Engineer: The target is a lipoprotein-related protein from Budviciaceae: MHFLKVLSGAALAAALVGCSAADQAPTGPQVTGSVAYRERIALPKNANVTVTLADISRADAPARVLSSVTFPAKGKQVPFSFSLPYKPEQLVGAQTVSLFATISVDGKLLYTSTSVNEVLTNGSPAERNVLLERVQP

The starting nanobody, numbered sequentially, is: ELQLVESGGGLVQAGGSLTVSCAASGRTFSRRLMGWSRQAPGKERELVAVINPIGTTSYADTVKGRFTISRDNAKNTLYLQMNSLKPEDTAMYYCAARRLGSSEFAYWGQGTQVTVSG

The predicted pose of the binder on its target:
């Protein structure tokens, strides 16, 4: 009594993928774009850029943060490119998803987005350039 | 379309605490950058605190560590908790909201007076 088994192919492929996934490249869906402001003012080299993806569907509740990235400006100036991973299951029940972005130095907010930057929902693409406004005159 | 009404101002002793509130009427409170500005007699208006839709805050150096801005989107209410008050904090305090997609603080309340006596 013997049985010919067709087990080896799928299990082996899954194991190989799991072992080699130490890369820097994103493996899931991403929201991409840039962050900029219109003022011709250079950032301090110790500025940090934060981009946040949030579910803002419920106007009477706090925004639900889905993903966030913070990176240093490192003496570079606007525009700053970003890539934000997200999990598609996070979108279940979401009616409006938006990007928010800030630029801060030593905990002080210098620039912030001031409008809805919709992505992923209502036909909006997974890419958006976010315009920031200066917080102080 | 957006209307803002401040309350909770009054007279307080130096070193004391006070919370001022801003009730918003309108559909877009939760999506706006909100702020508190103040104007003392003979002075220019000073933006003292801001909070964005996701709760990120910033403060003027003159109030940092003493004042806390917060928002309750369910109640359409903005707050400013003021601690360790000084006579120099005496001012008319204004709630403000930015126009969507703009750097302009376009919506303002009438203000609430805070007077700190030494």
């Amino acid at each position: 009594m013997h049985f010919l088994k067709v087990l080896s192919g799928a299990a082996l492929a899954a194991a190989l993928v799991g072992c080699s996934a130490a890369d820097q490249a994103p493996t899931g869906p991403q929201v991409t774009g840039s962050v900029a402001y219109r003022e011709r003012i250079a950032l301090p080299k110790n500025a940090n850029v934060t981009v946040t993806l949030a579910d803002i569907s419920r106007a009477d509740a706090p925004a639900r943060v889905l993903s966030s990235v913070t990176f240093p400006a490192k003496g570079k100036q606007v525009p700053f490119s970003f890539s934000l991973p997200y999990k598609p299951e996070q979108l279940v029940g979401a009616q409006t998803v938006s990007l928010f972005a800030t630029i801060s130095v030593d905990g002080k907010l210098l620039y912030t987005s001031t409008s809805v930057n919709e992505v992923l929902t209502n036909g909006s693409p997974a890419e958006r350039n976010v315009l920031l406004e200066r917080v102080q005159p | 379309e957006l209307q803002l009404v401040e309350s909770g101002g009054g007279l307080v002793q130096a070193g004391g605490s006070l919370t001022v509130s801003c009730a918003a009427s309108g559909r877009t409170f939760s999506r706006r950058l909100m702020g508190w500005s103040r104007q003392a007699p003979g002075k220019e208006r000073e933006l003292v605190a801001v909070i964005n839709p996701i709760g990120t805050t910033s403060y003027a150096d003159t109030v940092k560590g003493r004042f806390t801005i917060s928002r309750d989107n369910a109640k359409n209410t903005l707050y400013l908790q003021m601690n360790s008050l000084k006579p120099e904090d005496t001012a008319m305090y204004y709630c403000a909201a930015r126009r969507l997609g703009s750097s302009e603080f376009a919506y303002w309340g009438q203000g609430t007076q805070v007077t700190v006596s030494g």

Analyst: All structures and outcomes here are computed rather than measured, so real binding may differ.

Engineer: What does P53I in the nanobody's CDR2 do?

Analyst: It is predicted to bind better. Both proline and isoleucine rest against the target's F100, but the branched hydrocarbon may fit that aromatic ring more closely. This variant becomes the parent.

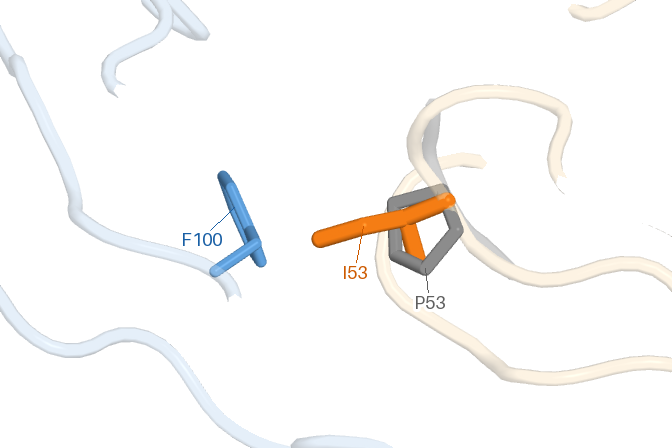
P53I beside target F100, with the old side chain gray, the new one orange and the target blue. These views use one predicted model apiece and draw its polar contacts as dashes; the text follows the consensus of the predictions, so the two can differ.

Engineer: How about L33R in CDR1 with L100Y in CDR3?

Analyst: Predicted affinity decreases sharply, so the parent stays. Binder L33 sits against target T112, while L100 only grazes target T114. The variant cannot be placed reliably. Burying a charge at position 33 could be costly, but the two effects cannot be separated.

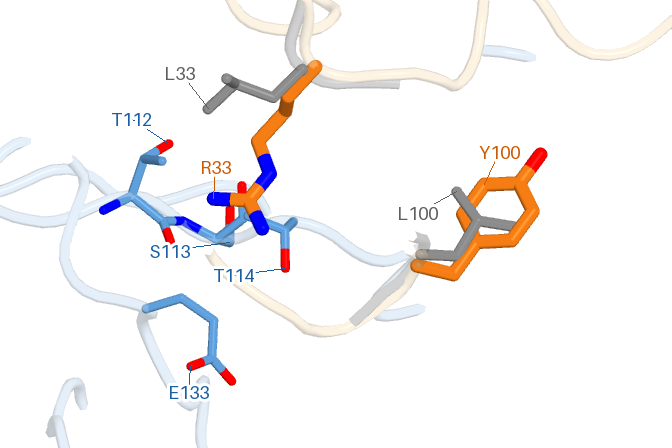
L33R and L100Y overlaid on the parent's pose, with target T112, S113, T114 and E133.

Engineer: And G101Y with S102R, both in CDR3?

Analyst: That pair comes out far behind in the prediction. In the parent, both residues hydrogen-bond to target T114 through their backbones. Two bulky replacements together may disturb the loop, though the variant's pose is too uncertain to tell.

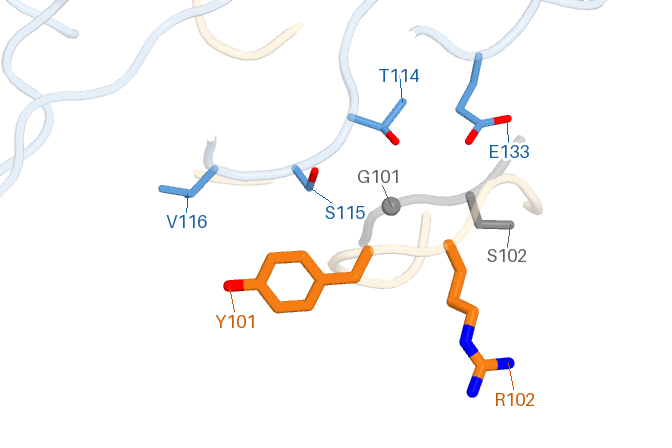
G101Y and S102R near target T114, S115, V116 and E133.

Engineer: What happens with R31V in CDR1 plus G101T?

Analyst: Computed binding goes down steeply. The parent's R31 brushes target I56 and V116, and its G101 bonds backbone to backbone with target T114. No dependable pose emerges for these two beta-branched replacements, and either could be responsible.

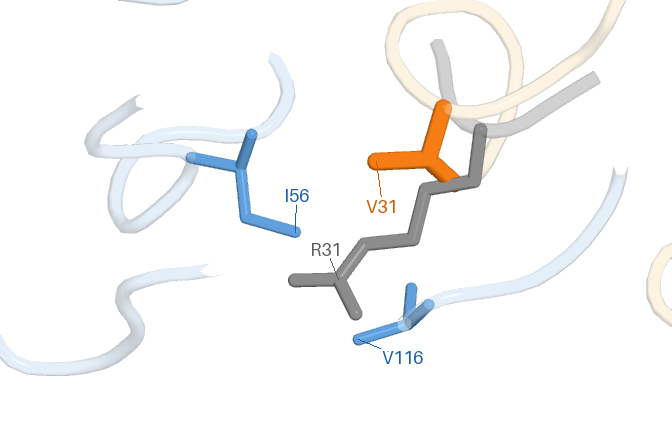
R31V near target I56 and V116.

Engineer: What about L33T alone?

Analyst: It is predicted to bind far worse. Leucine's packing against target T112 gives way to glancing contacts with T112, S113 and T114. Threonine is shorter and more polar, and probably cannot fill the same space over this strand.

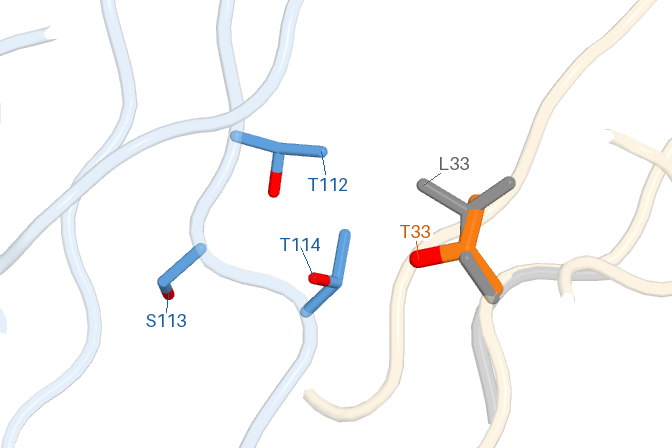
L33T beside target T112, S113 and T114.

Engineer: Back in CDR2, how does I53Y fare?

Analyst: It falls far behind in the prediction, so isoleucine stays. That side chain lies against target F100, whereas the tyrosine variant has no trustworthy placement. The site may lack room for a rigid ring.

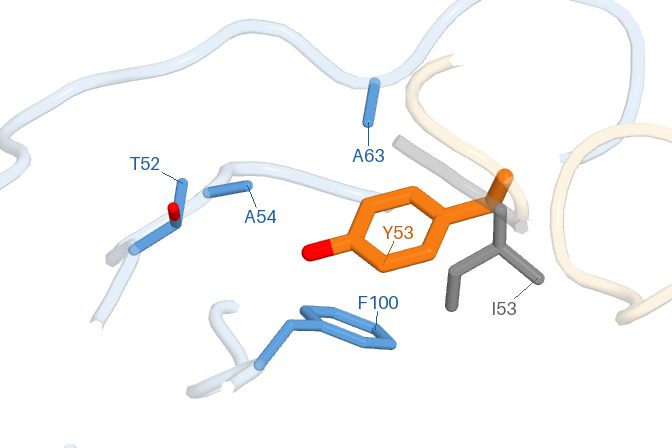
I53Y with target T52, A54, A63 and F100.

Engineer: And N52H with S58Q in the same loop?

Analyst: Predicted affinity decreases greatly. Binder N52 hydrogen-bonds to target T112, and S58 nestles against target L109 while bonding to its backbone. Larger polar groups may miss those geometries, but the new contacts are uncertain and neither mutation is isolated.

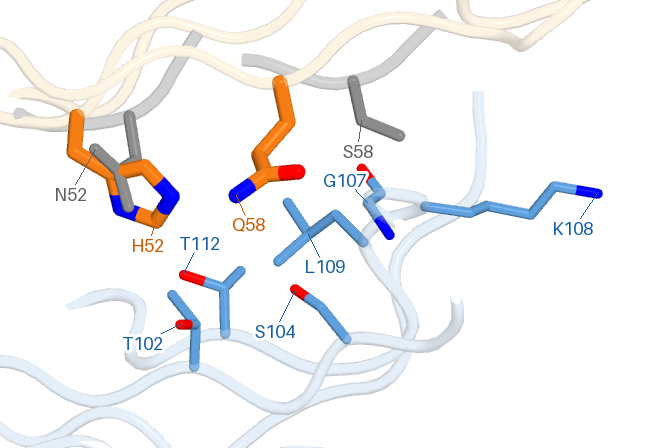
N52H and S58Q among target T102, K108, L109 and T112.

Engineer: What does R31S do by itself?

Analyst: Computed binding goes down a long way. Arginine's faint contacts with target I56 and V116 become a faint one with T114, and binder R98 loses its bond to the target's V135 backbone. These modest changes do not readily explain so large a drop.

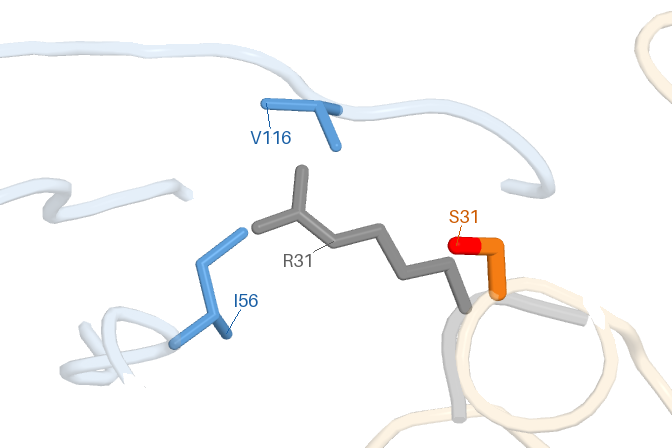
R31S near target I56 and V116.

Engineer: How about I54Y in CDR2 with R98S in CDR3?

Analyst: This variant is predicted to bind much worse. The parent's I54 lies against target T52 and F100, while R98 bonds to the backbone of target R134 and V135 and leans on V135. Crowding or lost bonds could contribute, but without a reliable pose the cause stays open.

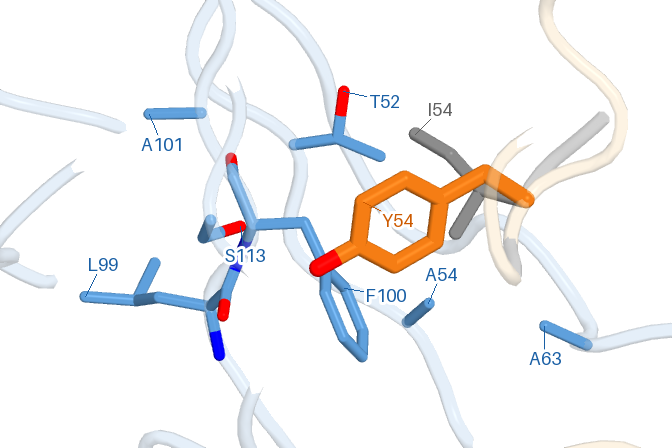
I54Y overlaid on the parent's pose, near target T52, A54, A63 and F100.

Engineer: What about F105W in CDR3?

Analyst: Predicted affinity increases greatly, making this the new parent. Phenylalanine has no consistent target contact, and tryptophan just reaches target V135. Elsewhere, binder L33 gains packing against target T114, and framework L47 against target Q136. The larger ring may therefore help indirectly, by changing how the nanobody sits.

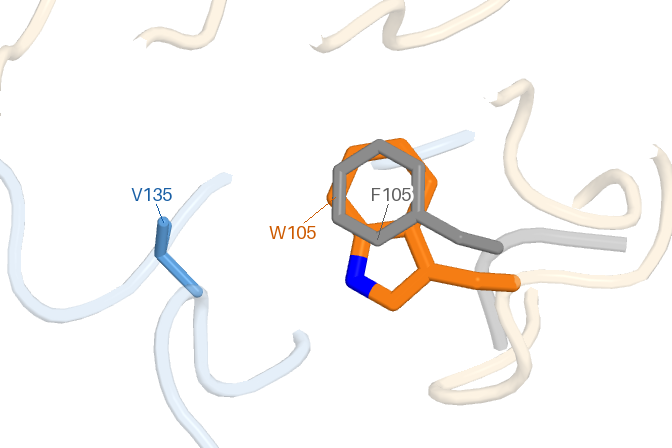
F105W beside target V135.

Engineer: And S102D on that parent?

Analyst: Computed binding is about unchanged, and serine is kept. The hydrogen bond to target T114 persists, presumably because it uses the binder's backbone. Binder R98 gains packing against target T114 and loses its bond to the V135 backbone.

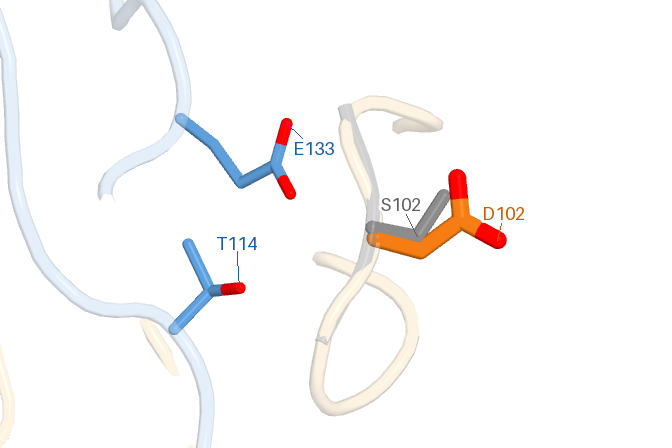
S102D with target T114 and E133.

Engineer: What do R98A and R99L do together in CDR3?

Analyst: They come out ahead in the prediction, and both join the parent. R98's bonds to the backbone of target R134 and V135 disappear, as does R99's light contact with target T114. Neither replacement holds a lasting contact, and binder L33, L47 and V50 lose packing against target T114, Q136 and V135, respectively.

In exchange, binder I53 meets target T114, and S102 and S103 hydrogen-bond to target E133. The loop may settle more favorably along that strand, though neither mutation can take the credit alone.

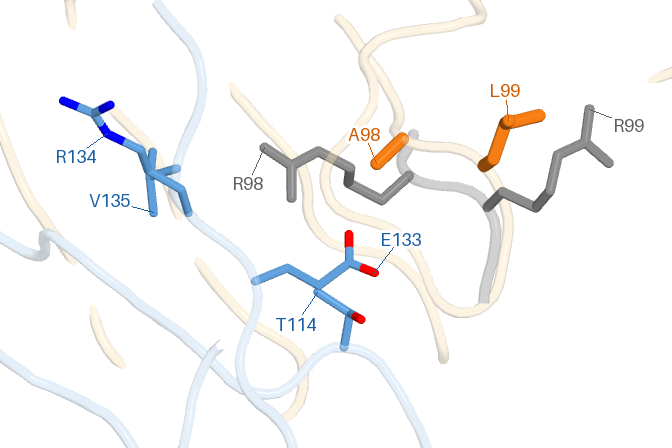
R98A and R99L near target T114, E133, R134 and V135.

Engineer: How does G101R compare?

Analyst: It comes out about level in the prediction, so glycine stays. The backbone bond to target T114 survives, and arginine adds packing against target S115. Binder N73 and S102 lose their bonds to target A61 and E133, perhaps offsetting that. Glycine does not seem essential in this parent.

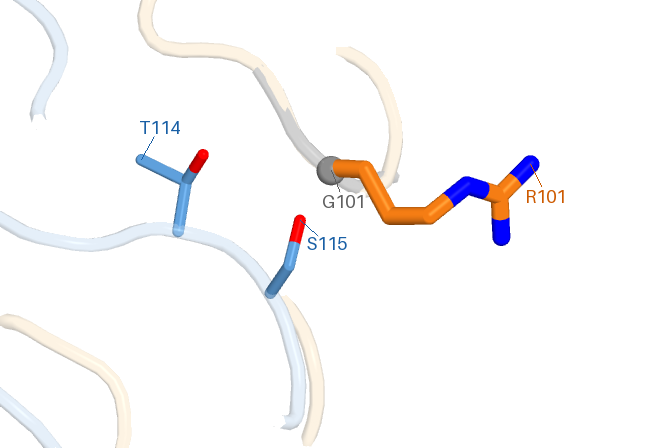
G101R beside target T114 and S115.

Engineer: And I54L combined with W105V?

Analyst: Predicted affinity decreases. Leucine keeps contact with target T52 and F100 but not A63. In the parent, W105 now lies against target Q136 and bonds to its backbone; valine, small and lacking the ring NH, does neither. Binder S102 and S103 also lose side-chain bonds to target E133. Either mutation could account for the decline.

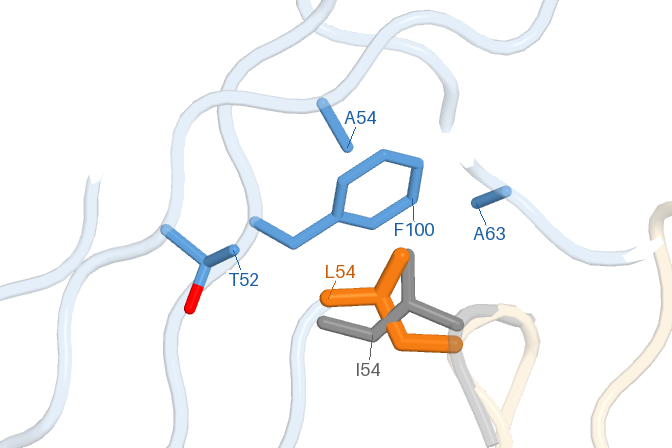
I54L with target T52, A54, A63 and F100.

Engineer: What happens with S103Y in CDR3?

Analyst: It is predicted to bind far worse. Serine hydrogen-bonds to target E133 and the R134 backbone, whereas tyrosine spreads over E133 through Q136 without those bonds. Binder S102 also loses its bond to E133, and L33 and I53 lose packing against target T112 and T114. The ring probably displaces a close polar fit.

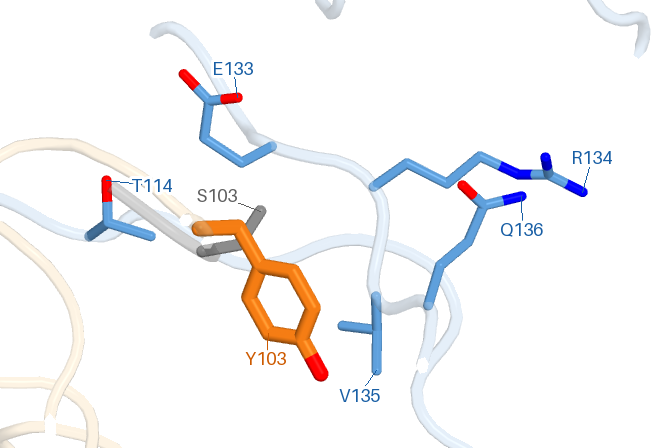
S103Y near target T114, E133, R134, V135 and Q136.

Engineer: How about S58V in CDR2?

Analyst: Computed binding goes down sharply. Valine contacts target K108 and L109, but has no hydroxyl to keep serine's bond to the L109 backbone. Binder I53, N73 and S102 also lose contacts with target T114, A61 and E133, respectively, suggesting that the hydroxyl helps position the wider interface.

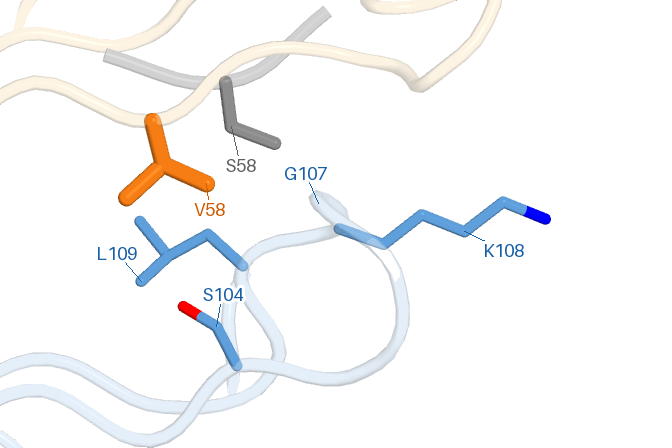
S58V beside target S104, G107, K108 and L109.

Engineer: And N52W?

Analyst: It lands far behind in the prediction. Like asparagine, tryptophan bonds to target T112, and it adds a bond to the S113 backbone and packing across F100, A101, T102, T112 and S113. However, binder L33 and I53 lose their packing against target T112 and T114, so the ring may wedge its neighbors away.

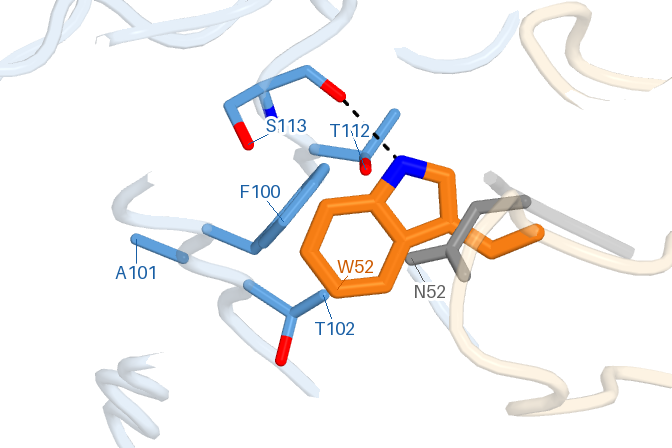
N52W among target F100, A101, T102, T112 and S113.

Engineer: What does V50Y in CDR2 do?

Analyst: It is predicted to bind worse. Valine only skims target L109 and V135, while tyrosine presses on both and bonds to the L109 backbone. Binder T56 gains contact with target L109, but L33 trades target T112 for V135, and S102 loses its bond to target E133. Those losses seem to outweigh the gains.

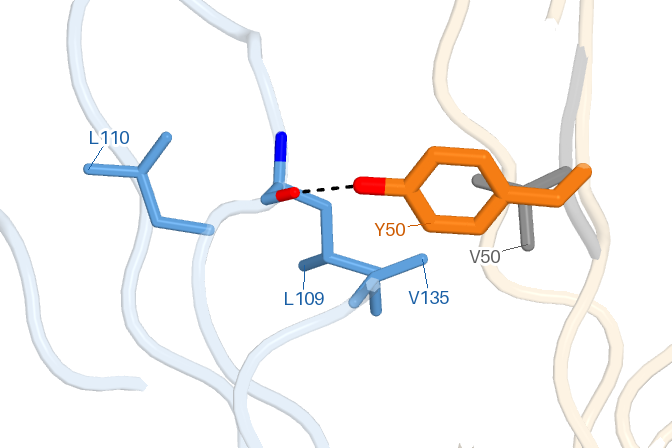
V50Y near target L109, L110 and V135.

Engineer: Which variant ranks best overall?

Analyst: The one carrying P53I, R98A, R99L and F105W. It has a confidently modelled interface and is predicted to bind far better than the start: ELQLVESGGGLVQAGGSLTVSCAASGRTFSRRLMGWSRQAPGKERELVAVINIIGTTSYADTVKGRFTISRDNAKNTLYLQMNSLKPEDTAMYYCAAALLGSSEWAYWGQGTQVTVSG

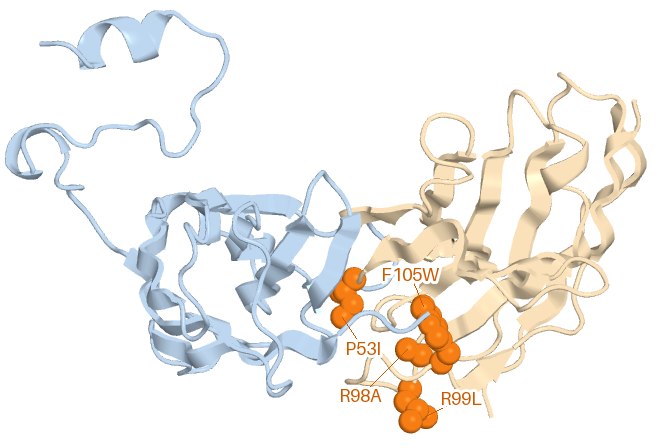
The final complex, with the target pale blue, the binder pale orange and the mutated side chains as orange spheres.

Engineer: What does this target want from a binder?

Analyst: The predictions favor medium-sized aliphatic side chains over the target's strands: binder L33 against target T112, and I53 and I54 around target F100. They also favor small polar residues for hydrogen bonding, with binder N52 meeting target T112, S58 meeting the target's L109 backbone, and S103 meeting target E133 and R134.

In CDR3, tryptophan is preferred at 105, beside target Q136, and alanine with leucine at 98 and 99 ranks above two arginines. Binder positions 101 and 102 hold target T114 through their backbones and tolerate arginine and aspartate, respectively, as single mutations.

The predictions argue for keeping binder R31, despite its light contacts, and against threonine at 33, valine at 58, or large aromatics at 50, 52, 53 and 103. Added contact at one position tends not to raise predicted affinity when it costs the packing and hydrogen bonds around it.